Interviewer: How does a binder grip a surface where acidic side chains and exposed backbone oxygens lie among small hydrophobic patches? That is the problem posed by a putative molybdenum cofactor guanylyltransferase from Marinococcus.

The target sequence: MADGIILTGGMSERFGSPKAFAVWKESYFYERAVQALQSEVKTIWIISHPSFAGRIEAGEQVKVREDLPPHQEKGPLAGLFTGLSYTEEEWVFMLPVDMPLITKAEIRFLASYISPETEAVIPEAAGRIAPACGWFHADLLSKAEAQLESGDYRMKKVFSGKEKVIDVNQMYWRPEAFENINTAWQLEELNRKVK

The starting nanobody: QVQLQESGGGLVQAGGSLRLSCAASGSIILFRAMGWYRQAPGKQRELVAVIKKQSTEYADSVKGRFTISRDNAKNTVYLQMDSLRPEDTAVYYCNAKRGFSPSNNYWGQGTQVTVSS

Co-folded model of the target and the binder:
């Protein structure tokens, strides 16, 4: 079994509102992340900004947490640290809310690359690595903590030397599932294609 | 390197109580499990209690009598031992598991608990 981590991000000025509550196909981005994970994991840990944590629906499978002190608001690495601090599972799938096209199919595809020598399985799409999206081993907890303490917040460093990077444009039939939706225009385009 | 220091053992009459402490040299939030094992003379070391991030587990022989707990601020795990019986007599060892590899398994030196009838 595995757990899930959903990264809500903060207050995004590019959207004019929190990305977690952007809407596609009549669902919030965070709800789509829950839908992608809910059949694949035991517990889903939503790492939320404190300003809107109370708006996120929790339940039996879905727990809402904020970044653990003293690492508040230190980016995806702080979110990974926080989620790994709560999980009892060996592996977690971490999913930022701004990748709303990810489904259980993409989660399972990336899972097929997990091996004993890897601590991260990370997608690369359109020549760019998405270091906050993918499978992460729980043994990264100590590395994440040490790196945060040193003031280095780079996601790529925490798994350096133990990652498997998957070029989804070459290796997967639906590479567009790994798109980030970061602007109102991108969201409008996404909604226009709903048919 | 993780160091574990047990304390609180001793001699107690049957029906009595003891509280064991295990102080860790580092942050216990980084461990996936901490717990207590015991070994009586001539017997194999056996699990007593383990505390994980979201759960606890107990050996059947101690359920309802022993309680494991932790204090993250003090990096300490406790074993409250109530209604002690002579068969609880053993050396009690603190254990910590930092990761999933066997090499991430740390032990204390042990503390003697003796329960007289």
């Amino acid at each position: 079994m595995a757990d899930g981590i959903i990264l809500t991000g903060g207050m995004s000025e590019r959207f004019g509102s929190p990305k977690a509550f952007a809407v596609w196909k009549e669902s919030y981005f965070y709800e789509r992340a829950v839908q992608a994970l809910q059949s694949e994991v035991k517990t889903i840990w939503i790492i939320s900004h404190p300003s809107f944590a109370g708006r996120i629906e929790a339940g039996e499978q879905v727990k809402v947490r904020e970044d653990l002190p003293p690492h508040q608001e230190k980016g995806p690495l702080a979110g990974l640290f926080t989620g790994l601090s709560y999980t009892e599972e060996e592996w977690v799938f971490m999913l930022p809310v701004d990748m709303p096209l990810i489904t259980k199919a993409e989660i399972r595809f990336l899972a097929s690359y997990i091996s004993p020598e890897t601590e991260a399985v990370i997608p690369e799409a359109a020549g760019r690595i998405a270091p906050a999206c993918g499978w992460f081993h729980a043994d990264l907890l100590s590395k994440a903590e040490a790196q945060l303490e040193s003031g280095d917040y780079r996601m790529k460093k925490v798994f350096s030397g133990k990652e498997k990077v998957i070029d989804v444009n070459q290796m997967y039939w639906r590479p567009e599932a790994f798109e980030n939706i970061n602007t109102a225009w991108q969201l409008e385009e996404l909604n226009r294609k709903v048919k | 390197q993780v160091q574990l220091q047990e304390s609180g053992g001793g001699l107690v009459q049957a029906g009595g109580s003891l509280r064991l402490s295990c102080a860790a040299s580092g942050s216990i939030i980084l461990f996936r499990a901490m717990g207590w094992y015991r070994q009586a003379p001539g017997k194999q070391r056996e699990l007593v209690a383990v505390i994980k991030k979201q759960s606890t587990e107990y050996a059947d022989s101690v359920k309802g009598r022993f309680t494991i707990s932790r204090d993250n601020a003090k990096n300490t795990v406790y074993l409250q031992m109530d209604s002690l019986r002579p068969e609880d007599t053993a050396v009690y060892y603190c254990n910590a598991k930092r990761g999933f590899s066997p090499s991430n398994n740390y032990w204390g030196q042990g503390t003697q608990v003796t329960v007289s009838s």

Designer: The structures and binding effects here are all computed, not measured. In the binder's CDR1 loop, Leu30 rests against target Leu141 and Glu145. CDR2 residues 52 to 55 meet the target around Ser85, Tyr86 and Glu88. In CDR3, Phe100 lies against target Glu89, Glu90, His137 and Ala138. Each design is built on and compared with the template, the best so far.

Interviewer: What do K52N and K53N do?

Designer: They are predicted to destabilize the complex greatly. Binder Lys52 leans on target Glu88, while Lys53 lies along target Ser85 and Tyr86, hydrogen-bonding to the Ser85 backbone. Asparagines may lack the reach or charge, though no reliable pose emerges.

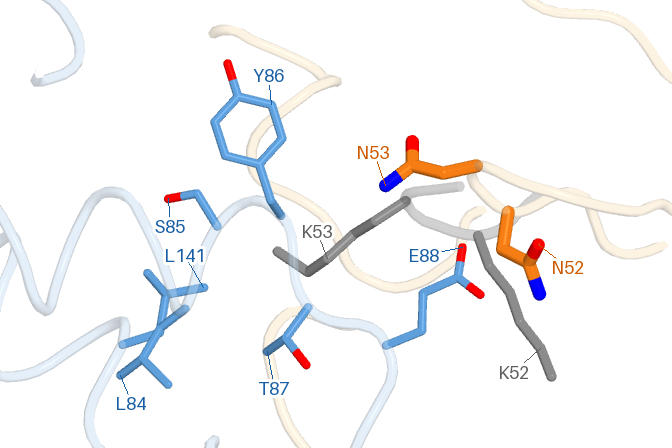
K52N and K53N, old side chains gray and new orange, with target Ser85, Tyr86 and Glu88 in blue. In every panel, a dashed line is a polar contact in that particular model; the text follows the consensus of the predictions, so the two can differ.

Interviewer: And L30V with F100I?

Designer: Predicted affinity is far lower. Both hydrophobic side chains shrink, perhaps loosening two loops at once, but the binder's placement is too uncertain to blame either replacement.

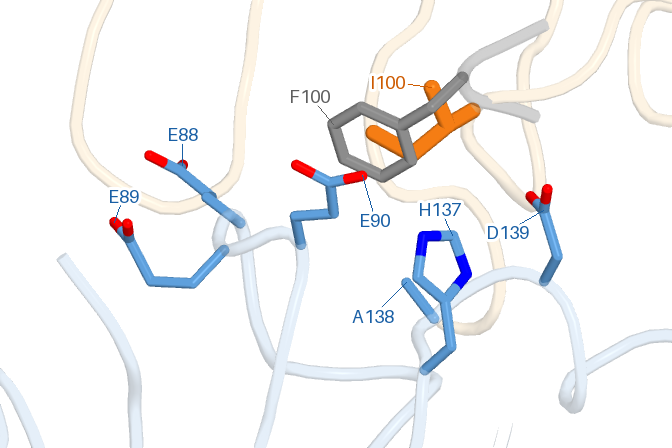
F100I with target Glu90, His137 and Ala138.

Interviewer: How about I28T and L30I?

Designer: That design comes out behind in the prediction. Binder Ile30 loses leucine's hold on target Leu141 and Glu145, and Thr28 only grazes that glutamate. A new hydrogen bond from binder Lys53 to the target's Leu84 backbone apparently fails to compensate.

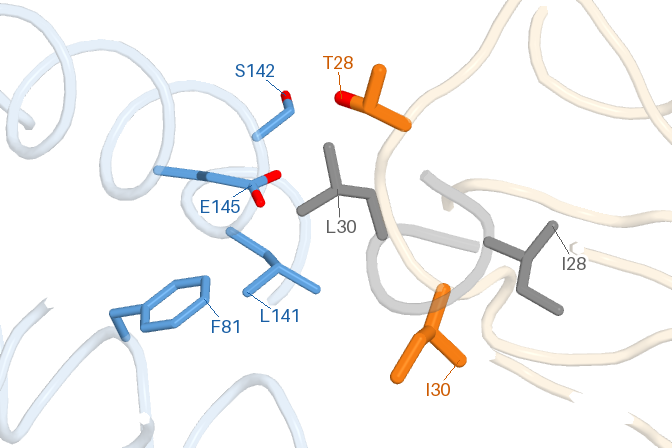
I28T and L30I with target Leu141 and Glu145.

Interviewer: What about K53I with G99E?

Designer: It falls far behind in the prediction, without a dependable pose. Isoleucine cannot donate lysine's hydrogen bond, and glutamate may be repelled by target Asp139, which binder Gly99 brushes.

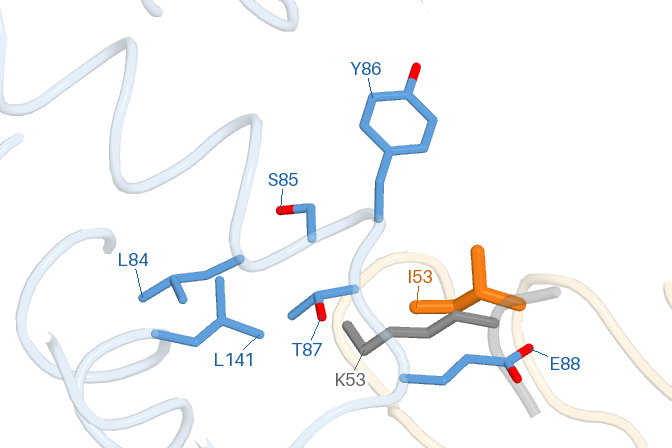
K53I with target Ser85 and Tyr86.

Interviewer: And L30V paired with Q54N?

Designer: Predicted affinity is much lower, with no clear binding arrangement. Binder Gln54 sits against target Trp45 and Glu88 and hydrogen-bonds to the Tyr86 backbone. Asparagine, one carbon shorter, might not reach, though its effect cannot be separated from valine's.

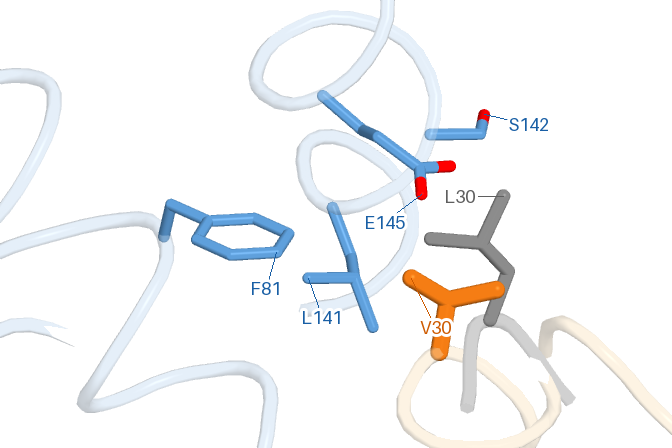
L30V with target Leu141 and Glu145.

Interviewer: What happens with K52L and S55Q?

Designer: The pair is predicted to destabilize the complex severely. Both original residues engage target Glu88, Ser55 through hydrogen bonds. Removing a positive charge and enlarging the serine could disturb that fit, but no trustworthy structure shows how.

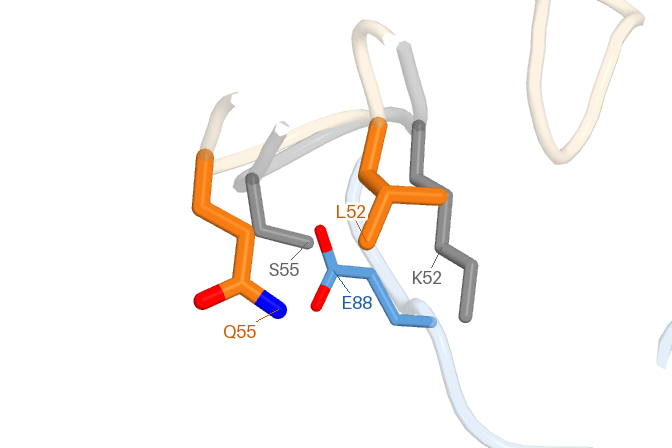
K52L and S55Q with target Glu88.

Interviewer: I29L and L30Q?

Designer: They come out far behind in the prediction, leaving the pose unresolved. Binder Ile29 only skims target Leu141, whereas Leu30 presses against it. Polar glutamine plausibly suits that patch poorly, although the neighboring replacement may contribute.

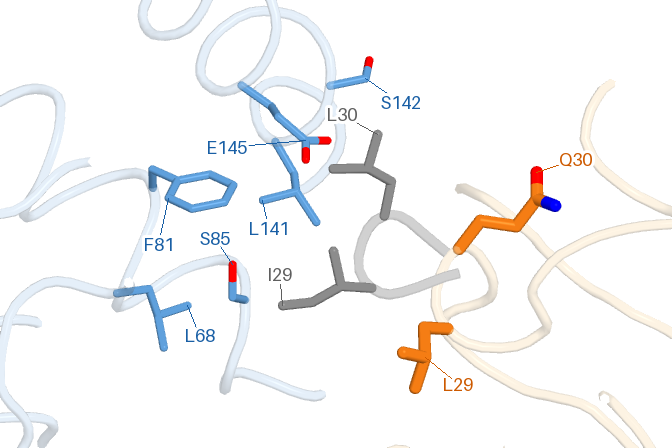
I29L and L30Q with target Phe81, Leu141 and Glu145.

Interviewer: How does S55I with G99K fare?

Designer: Its predicted affinity is far lower, and its placement uncertain. Isoleucine lacks the hydroxyl that bonds to target Glu88. Lysine could complement target Asp139, but designs with either charge at binder position 99 do badly, so glycine's size or flexibility may matter.

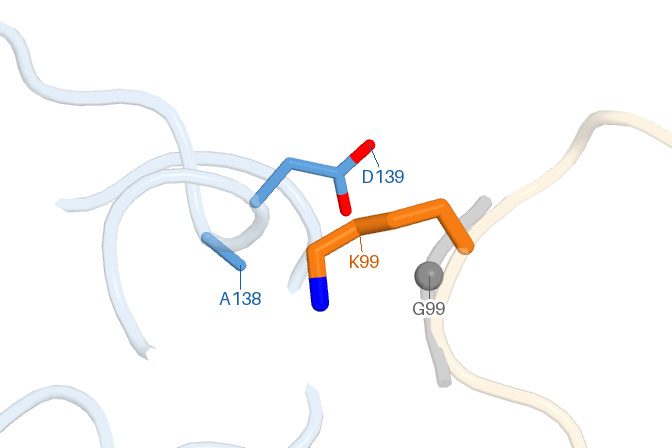
G99K laid onto the template's pose, with target Ala138 and Asp139.

Interviewer: What about R98L and S101R?

Designer: These are predicted to stabilize the complex, and the design becomes the template. Where binder Ser101 just brushes target Asp139, Arg101 forms salt bridges with both Asp139 and Glu119. Binder Leu98 gives up only a faint contact with target Ser142. Charge pairing is a plausible explanation, though the replacements come together.

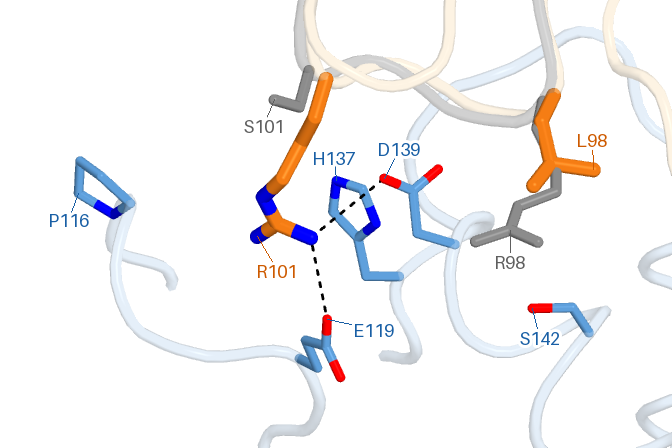
R98L and S101R with target Glu119, Asp139 and Ser142.

Interviewer: And R101A with N104R?

Designer: Predicted affinity is lower. Binder Arg104 turns a passing contact with target Asp139 into a salt bridge and hydrogen-bonds to Ser142, while binder Phe100 also settles against Asp139. But alanine forfeits both Arg101 bridges, suggesting that where the arginine sits matters.

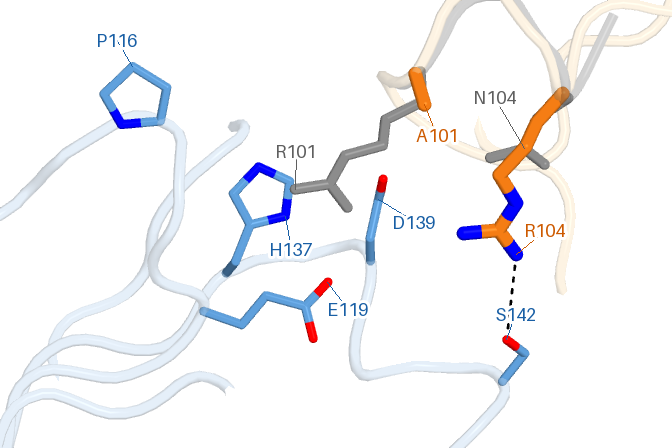
R101A and N104R with target Glu119, Asp139 and Ser142.

Interviewer: What do L30V and N105T give?

Designer: They come out ahead in the prediction, and both join the template. Binder Val30 keeps leucine's partners and adds target Ser142, while position 105 still makes no lasting contact. Binder Ser27 now hydrogen-bonds to target Glu145, and Ile29 meets target Phe81. In CDR3, Phe100 leaves target Glu89, and Arg101 trades its bridges to target Glu119 and Asp139 for a bond to the Ser115 backbone. The binder seems to reseat itself, so valine can work in this context.

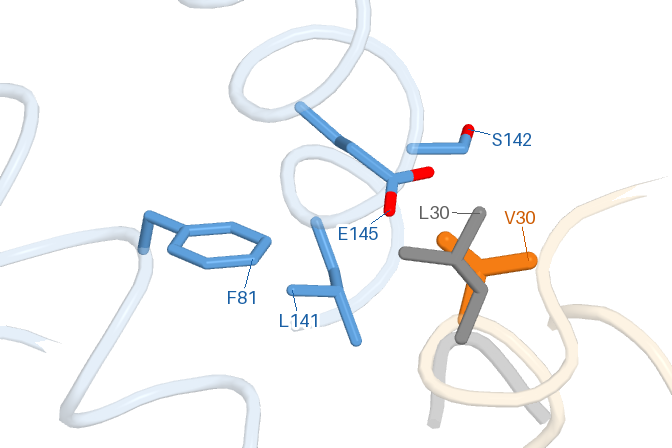
L30V with target Phe81, Leu141, Ser142 and Glu145.

Interviewer: How about F100I with N104K?

Designer: Predicted affinity is essentially unchanged, so the template stays. Binder Ile100 retains target Glu90, His137 and the backbone bond to Asp139, losing Ala138. Binder Lys52 slips off target Glu88, and position 104 has no steady partner before or after. An aromatic ring appears dispensable here.

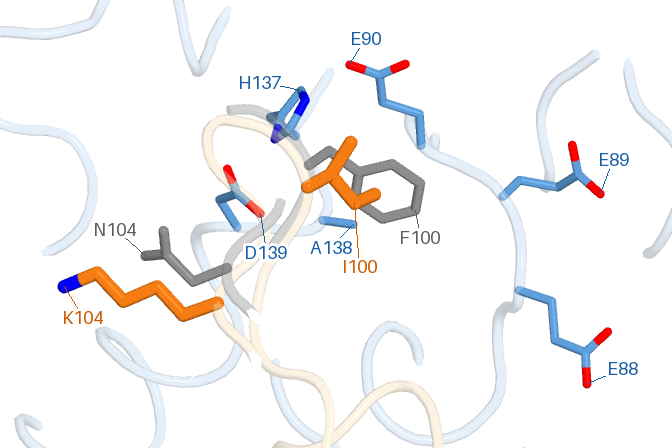
F100I and N104K with target Glu90, His137 and Asp139.

Interviewer: And V30I with R101S?

Designer: This design is predicted to destabilize the complex. Binder Ile30 keeps valine's contacts, but Ser101 loses arginine's whole network on the target: a Glu90 salt bridge, packing against Pro116 and His137, and hydrogen bonds to His137, Asp139 and the backbones of Ser115, Pro116 and Thr118. That loss seems the likelier cause, though binder Lys53 also releases target Leu84.

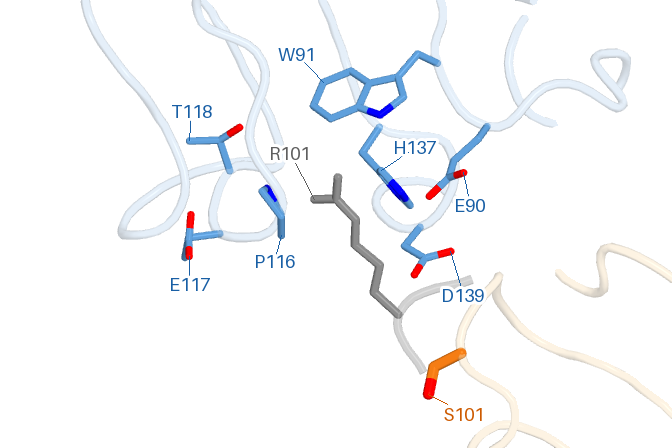
R101S with target Glu90, Pro116, Thr118 and His137.

Interviewer: What about K53V and F100I?

Designer: They land far behind in the prediction, with no credible pose. Since F100I is tolerated alongside N104K, suspicion falls on valine, which cannot make lysine's hydrogen bond to the target's Leu84 backbone.

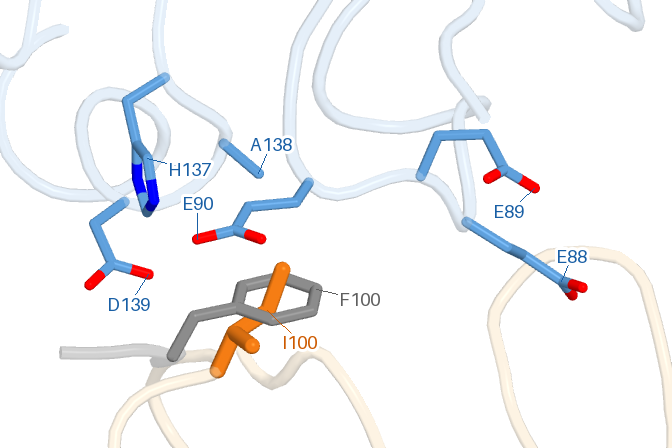
F100I with target Glu90, His137 and Ala138.

Interviewer: And K53R with N104K?

Designer: Predicted affinity is higher, and both replacements enter the template. Binder Arg53 hydrogen-bonds to the backbones of target Ser85 and Thr87 in place of Leu84, keeping the packing along Ser85 and Tyr86 and its own backbone bond to Glu88. Arginine's several donors probably suit the carbonyls at this helix end. Binder Lys104 has no steady contact, although its charge could help.

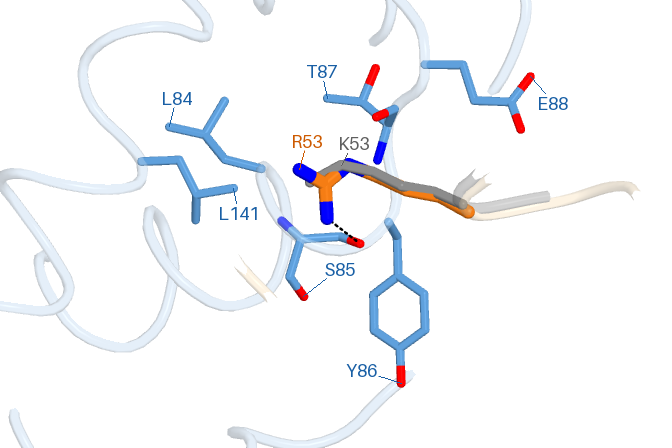
K53R with target Leu84, Ser85, Tyr86 and Thr87.

Interviewer: What happens with R53E and S55W?

Designer: They are predicted to destabilize the complex heavily, and the pose becomes unreliable. Glutamate cannot donate arginine's bonds and brings negative charge near target Glu88. Tryptophan may crowd a spot where binder Ser55 now only grazes that residue.

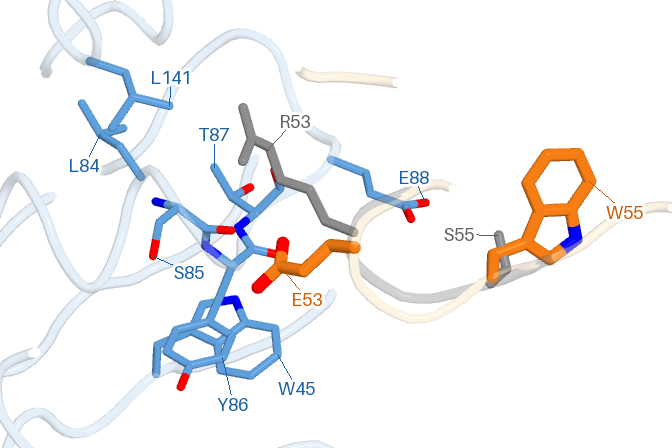
R53E and S55W laid onto the template's pose, with target Trp45, Ser85 and Glu88.

Interviewer: How about Q54W with F100N?

Designer: Predicted affinity is far lower, with no convincing placement. Tryptophan may be too bulky for glutamine's place beside target Trp45 and Tyr86, while asparagine offers little nonpolar surface to target His137. Either could be responsible.

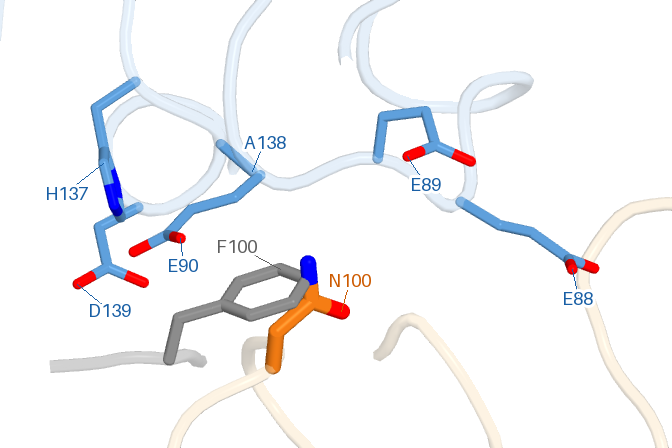
F100N with target Glu90, His137 and Ala138.

Interviewer: Which design is best overall?

Designer: The one carrying L30V, K53R, R98L, S101R, N104K and N105T. It comes out far ahead of the start in the prediction, with a confidently modelled interface.

Its sequence: QVQLQESGGGLVQAGGSLRLSCAASGSIIVFRAMGWYRQAPGKQRELVAVIKRQSTEYADSVKGRFTISRDNAKNTVYLQMDSLRPEDTAVYYCNAKLGFRPSKTYWGQGTQVTVSS

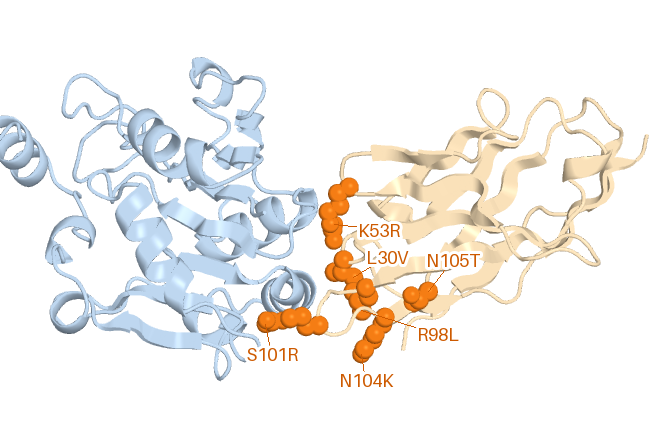
The final complex, target pale blue and binder pale orange, with side chains that differ from the start as orange spheres.

Interviewer: What does this target want from a binder?

Designer: The predictions favor arginines at binder positions 53 and 101, donating hydrogen bonds to the target backbone around Ser85 and Pro116 respectively. Despite the acidic surface, the final interface relies on such bonds and on packing rather than salt bridges. They also favor keeping binder Lys52 and Gln54 against target Glu88, and a substantial hydrophobic side chain at 100 against target His137. In CDR1, Ser27 bonds to target Glu145, Ile29 covers target Phe81, and Val30 fits beside target Ser142.

They disfavor short or acidic residues at binder position 53, small ones at 101, asparagine at 100, glutamine or isoleucine at 30, resizing Gln54, and enlarging Ser55 or Gly99. Because every replacement comes paired with another, each preference remains an inference.